# Fitting a helical minibinder to the strands of YqfC

A phenylalanine sits on one strand of YqfC, a sporulation protein from the Terrabacteria group, its aromatic ring flanked by isoleucines and lysines. An 86-residue minibinder was modelled against this patch, and a script made changes to it, each time starting from the best sequence so far, the working design. Every structure and binding outcome here came from prediction, and none was measured.

Target sequence: MLNVIDNALRDKNYYVCLYDNCVYIYNYEVIISFGKSSIALKACDKKICISGNDLKIKKLMTKELLIEGDIKSVKYE

Starting binder: SSEKRVKELGIEAKQGKLSKSGVNILLTIMKAAAKSLDKKLVEGITQVIIAYANNAPESVRDFKLKALQEAQEIQEELDELLAANQ

In the starting model, the binder's helix 3 lay along target residues V30 to F34. Helix 4 followed the target's L55 to M61 and also reached F34 and K36, while the loop between the helices met the target's T62. All changes below are in the binder.

## Target K56 and the strand around F34

The mutant E73D+E76A came out ahead in the prediction. The binder's E76 had formed a salt bridge with the target's K56, while E73 had no steady partner. Afterwards, the shorter D73 held that lysine and A76 made no lasting contact, so the charge pair had moved about one helical turn. Either change could have produced the gain, and both entered the working design.

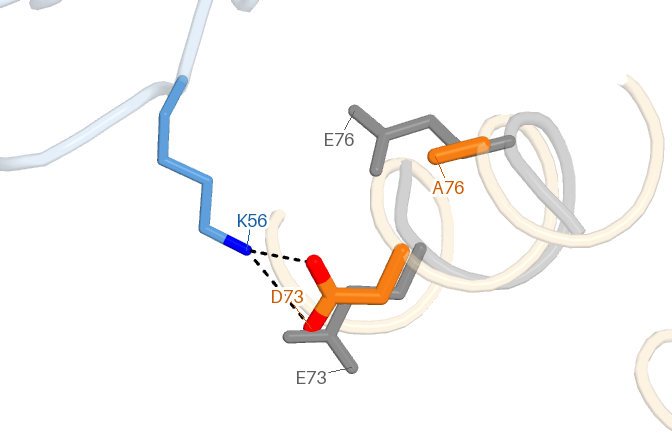
E73D+E76A beside the target's K56, with old side chains in gray, new ones in orange and target residues in blue. Only one of the repeated predictions is pictured each time, with dashes for its possible hydrogen bonds; the discussion ignores those that don't recur across predictions.

I50A, on its own, brought a large predicted gain. The isoleucine on helix 3 had rested against the target's I31, I32, S33 and F34, whereas alanine touched only F34. Around it, the binder's I49 reached F34, N54 settled against the target's I31, and Q72 found a hydrogen bond to the backbone of the target's G35. Some contacts went, including the new D73 salt bridge. The branched isoleucine had probably been propping the helix away from the strand, and alanine allowed a better fit. I50A was kept.

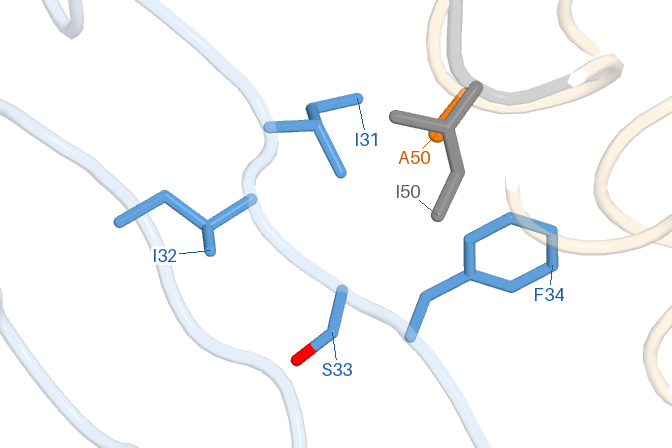
I50A against the target's I31, I32, S33 and F34.

## Helix 4 along the target's I57 to M61

R61E+K64F+A71K fell far behind in the prediction. The binder's R61 and K64 had leaned on the target's L60, with R61 also touching M61 and A71 facing F34. The mutant docked differently, with E61 against the target's S33 and F34, F64 against F34 and I57, and K71 without a partner. A reversed charge or crowding at the ring could have upset the original fit. The working design stood.

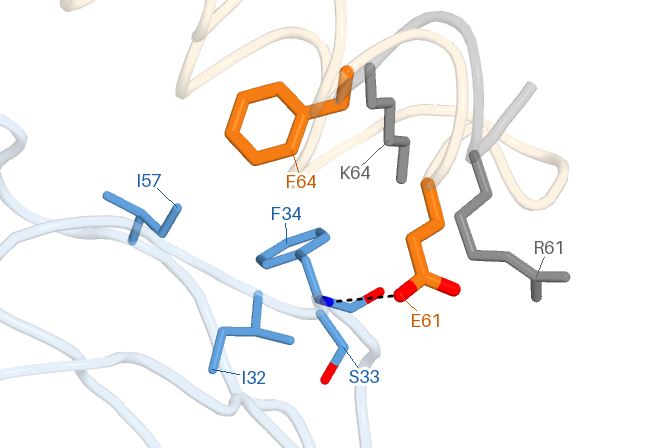
R61E and K64F near the target's I32, S33, F34 and I57, with the old binder laid onto the new pose.

R5I+A76E+L82E was a poorer predicted binder and was dropped. In the working design, A76 now touched the target's K36, and glutamate kept that contact while adding a salt bridge. Binder positions 5 and 82 stayed out of the interface. The contacts did not explain the loss, but they showed that an extra charge pair was no guarantee of progress.

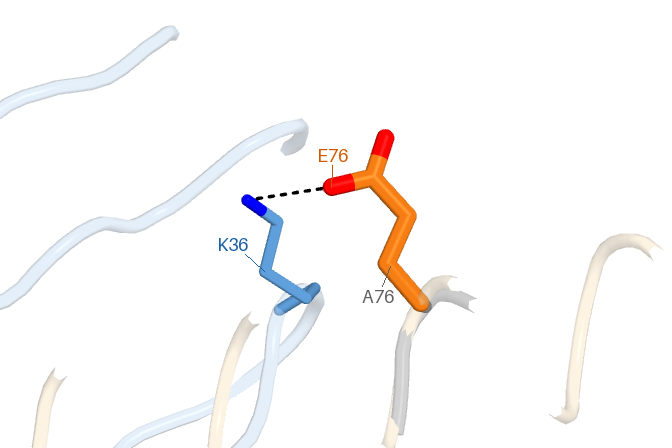
A76E next to the target's K36.

With E58D+Q69R, the design was much less likely to bind, by the model. The binder's E58 had hydrogen-bonded to the target's T62, and Q69 to the backbone of I57. In the altered pose, D58 had no steady contact, and R69 bonded to the target backbone at I31 and I32. Shortening one polar anchor and lengthening another may have cost the binder its alignment. Neither change was kept.

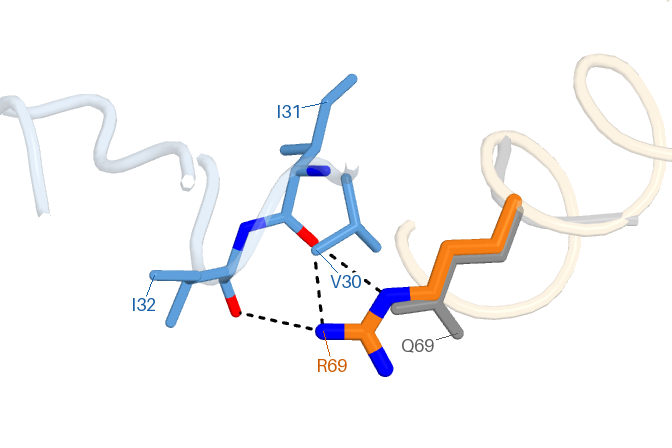
Q69R with the target's V30, I31 and I32, the old binder superimposed on the new pose.

R61S+L65R+L68Y produced a large predicted loss and was discarded. The binder's L65 had spanned the target's I57 to L60, L68 had touched F34 and I57, and R61 had covered L60 and M61. The mutant could not be placed reliably, leaving no new contacts to read. A charge and a bulkier ring plausibly suited this greasy surface less well than the leucines had.

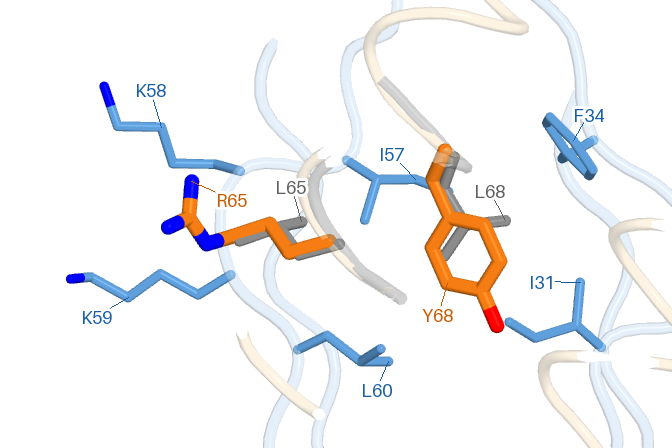
L65R and L68Y laid onto the earlier pose, among the target's I31, F34 and I57 to L60.

## The helices on either side of F34

E3S+T46A came out behind in the prediction and was set aside. Binder position 46 touched the target's F34 as either threonine or alanine, and position 3 had no steady contact in either form. Threonine may have covered the ring more fully, though the unchanged contacts offered no clear cause.

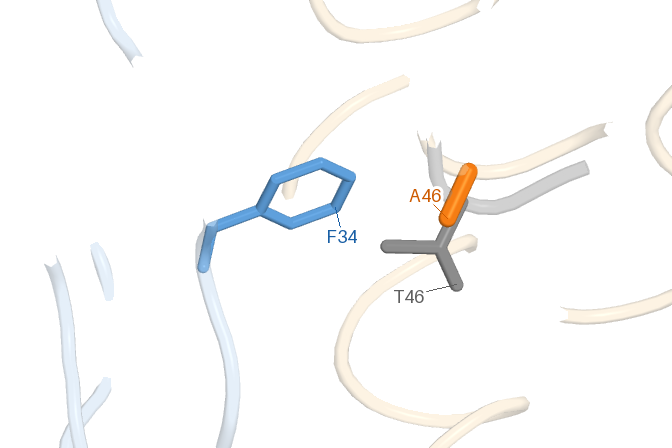
T46A beside the target's F34.

I49F+R61L+Q69E was expected to be a much weaker binder. It replaced the binder's I49 against the target's F34, R61 against L60 and M61, and Q69 at the backbone of I57, and no trustworthy pose emerged. Glutamate lacks glutamine's side-chain hydrogen-bond donor, which might have mattered, as might the extra bulk beside F34. The working design was unchanged.

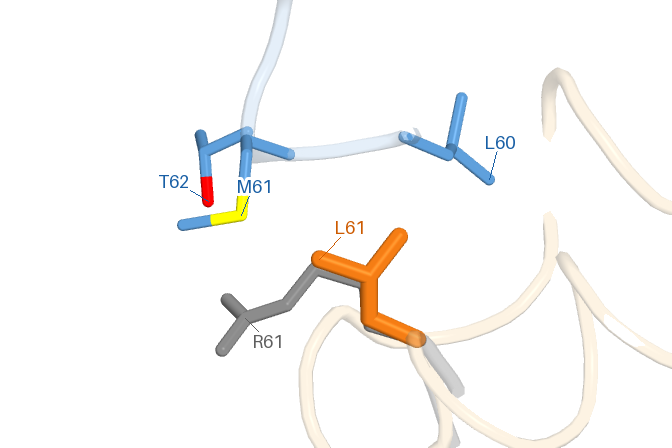
R61L placed on the earlier pose, near the target's L60, M61 and T62.

For T46L+L65M+Q69W, the result was a large predicted loss. L46 still touched the target's F34, and W69 retained a hydrogen bond to the I57 backbone, but M65 missed the I57 contact that leucine had made. The binder's Q72 also lost its bond to I57, and Q75 its bond to the F34 backbone. The larger side chains seem to have unseated helix 4, despite a new salt bridge from D73 to the target's K36. The mutant was dropped.

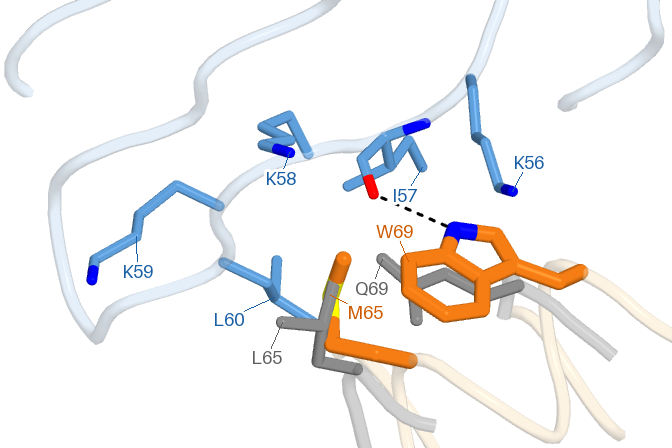
L65M and Q69W along the target's K56 to L60.

K64M+L65I was less likely to bind, by the model, and went no further. Methionine touched the target's L60 as lysine had, but I65 reached only K59 and L60, giving up I57 and K58. New contacts elsewhere, including a bond from the binder's R61 to the L60 backbone, did not make up the difference. Isoleucine branches closer to the backbone than leucine, so shape may have mattered here as well as hydrophobicity.

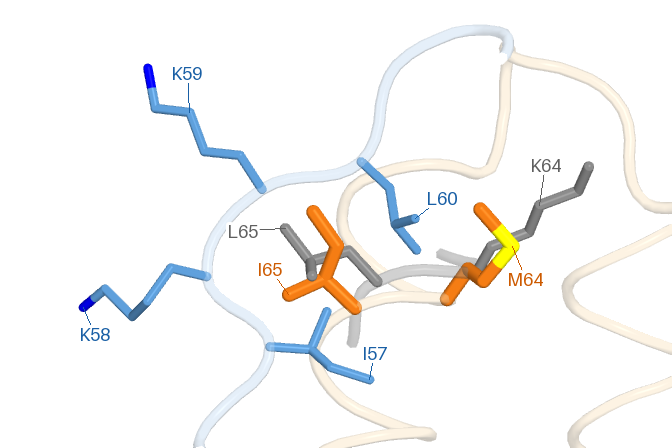
L65I and K64M against the target's I57 to L60.

I49Y+N54L+A76F was a far poorer predicted binder. The binder's N54 had nestled against the target's V30 and I31 and hydrogen-bonded to the I31 backbone, which a leucine side chain cannot do. The other changes put large rings where I49 had met the target's F34 and A76 had met K36. With no dependable pose, these remained only possible causes, and none of the changes was retained.

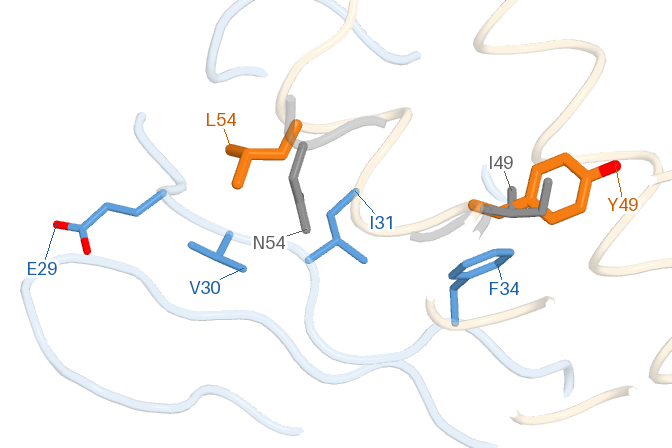
N54L and I49Y with the target's E29, V30, I31 and F34.

L65G+A76R landed far behind in the prediction and was rejected. Glycine removed the side chain that had covered the target's I57 to L60, and it also tends to loosen helices. Arginine placed a positive charge where alanine had touched the target's K36. Either could have hurt, but the model found no convincing placement to inspect.

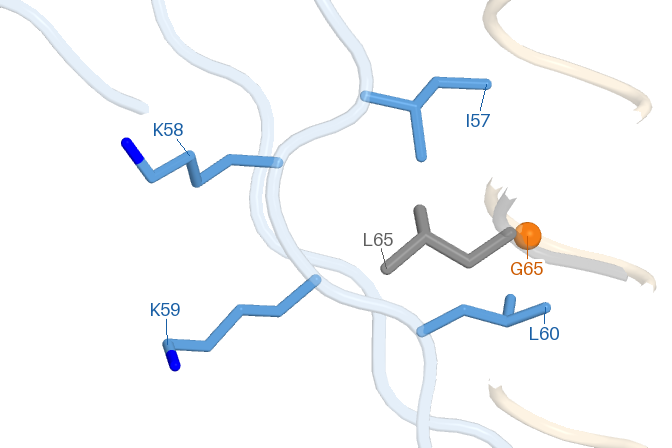
L65G overlaid on the earlier pose, beside the target's I57 to L60.

## The I31 to F34 strand and the binder around it

A50I+R61K+Q75L led to a large predicted loss. The restored isoleucine again spread over the target's I31 to F34, while the binder's I49 lost F34 and Q72 lost its bond to the target's G35, reversing gains seen with I50A. K61 only grazed the target's L60 and M61, and L75 rested on F34 without glutamine's backbone bond. This fitted the idea of isoleucine as a wedge, although the other changes may have added to the damage. The working design kept its alanine.

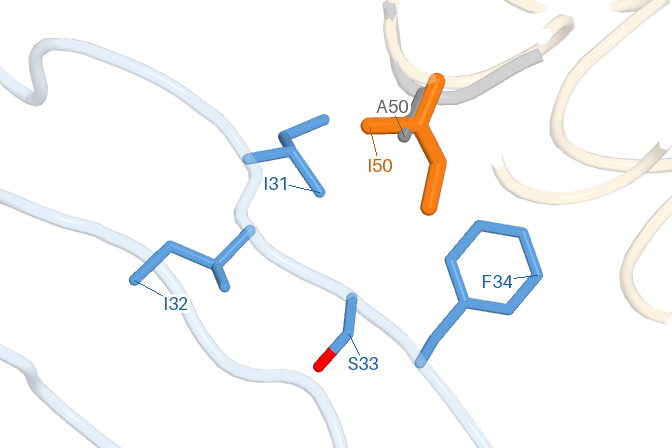
A50I facing the target's I31, I32, S33 and F34.

The single change Q15N made the design much less likely to bind, by the model. Neither amide on helix 1 had a steady contact with the target, yet the binder adopted a different pose. The contacts gave no explanation, and Q15 stayed.

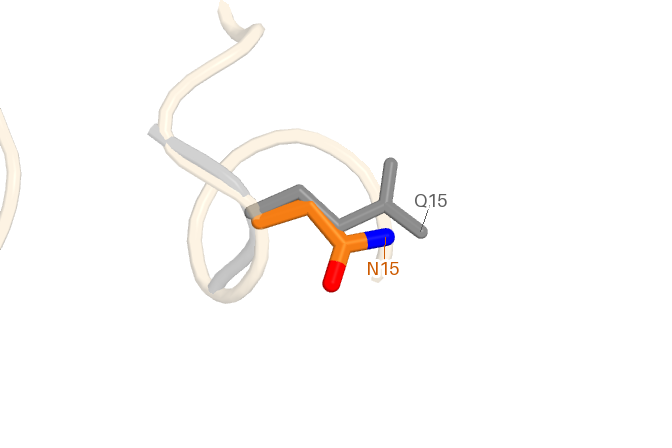
Q15N with the old binder laid onto the new pose and no target residue close enough to draw.

R61W+L68I+Q69K was expected to bind far more weakly and was not carried forward. The binder shifted, and W61 had no steady partner where arginine had covered the target's L60 and M61. Position 68 moved from the target's F34 and I57 to I31 and L60, and K69 touched V30 instead of bonding to the I57 backbone. The original residues probably helped hold helix 4 in register, though their separate roles were unresolved.

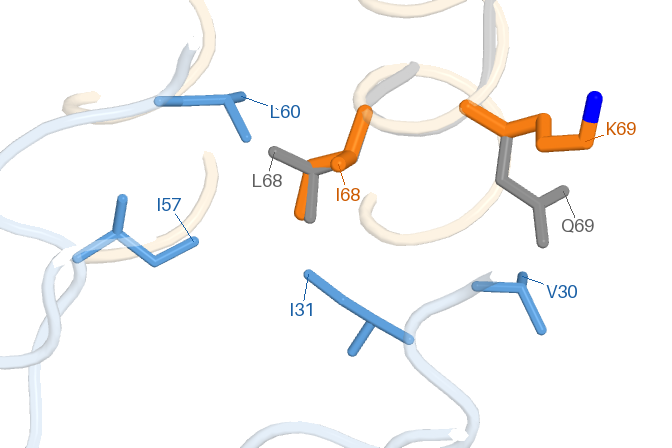
L68I and Q69K near the target's V30, I31, I57 and L60, with the old binder superimposed on the new pose.

A50I+S59K+Q75K came out behind in the prediction. Once more, isoleucine lay across the target's I31 to F34, the binder's I49 left the ring, and Q72 lost its bond to G35. The binder's L68 also let go of F34. K75 preserved the bond to the F34 backbone and K59 stayed clear of the target, making position 50 the likeliest cause. The working design remained as it was.

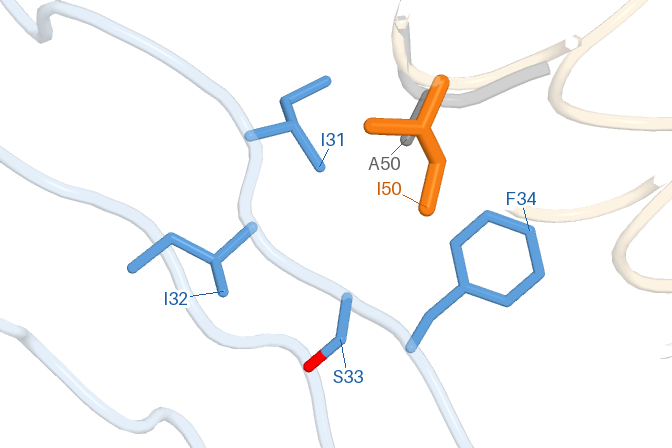
A50I alongside the target's strand from I31 to F34.

## The loop and the length of helix 4

E58Y+Q75R+A76K was a much poorer predicted binder and was discarded. Tyrosine lay against the target's M61 and T62 but lacked glutamate's hydrogen bond to T62, and the binder's R61 lost both L60 and M61. R75 kept the bond to the target's F34 backbone, while K76 still touched K36 and added a salt bridge to the target's D54. The losses clustered near the binder's loop, suggesting that tyrosine had displaced R61.

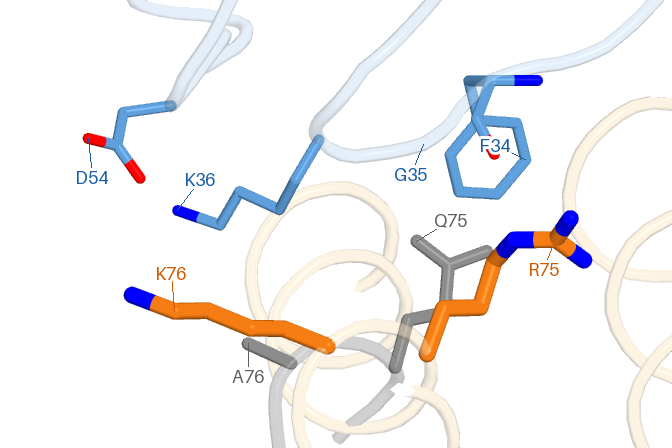
Q75R and A76K with the target's F34, G35, K36 and D54.

F63M+A71G+D79E delivered a predicted gain. Alanine at 71 had pressed against the target's F34, whereas glycine only brushed it, and binder positions 63 and 79 had no steady contacts before or after. The binder's Q72 gained contact with the target's G35, and D73 paired with K36. Removing a methyl group may have let helix 4 settle around the ring, but no mutant isolated A71G. All three changes were kept.

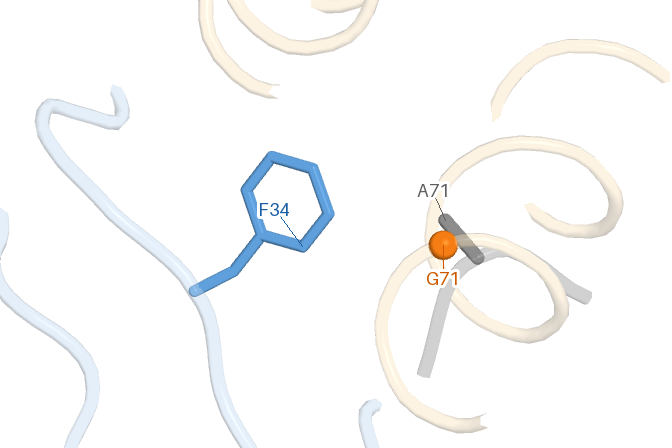
A71G next to the target's F34.

## The whole interface

That mutant was the best design overall. Carrying I50A+F63M+A71G+E73D+E76A+D79E, it came out far ahead of the start in the prediction, with a confidently modelled interface.

Final binder: SSEKRVKELGIEAKQGKLSKSGVNILLTIMKAAAKSLDKKLVEGITQVIAAYANNAPESVRDMKLKALQEGQDIQAELEELLAANQ

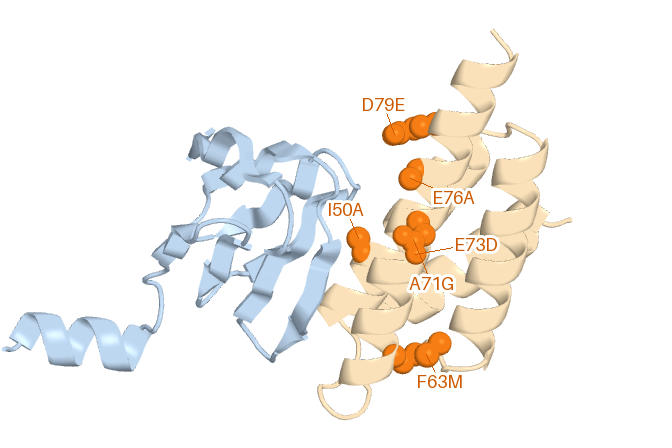
The final complex, with the target in pale blue, the binder in pale orange and side chains that differ from the start as orange spheres.

The predictions favored a binder that surrounded the target's F34 while leaving it room. Binder residues T46, I49 and L68 lined the ring, with small residues at 50 and 71. Alanine at 50 had the clearest support, since it was tested alone. Along the target's I57 to M61, the preferred design used leucines at 65 and 68 and the long side chains of R61 and K64.

Polar binder residues appeared to set the alignment. The amides N54, Q69, Q72 and Q75 hydrogen-bonded to the target's backbone, and E58 bonded to its T62. Near the target's K36 and K56, the model favored aspartate at 73 together with alanine at 76.

The predictions argued against bulk beside F34 and against trading a close fit for extra salt bridges. Every mutant that replaced the binder's R61, L65 or Q69 also fell behind, though always in company with other changes, so the arginine, leucine and glutamine at those positions looked worth preserving.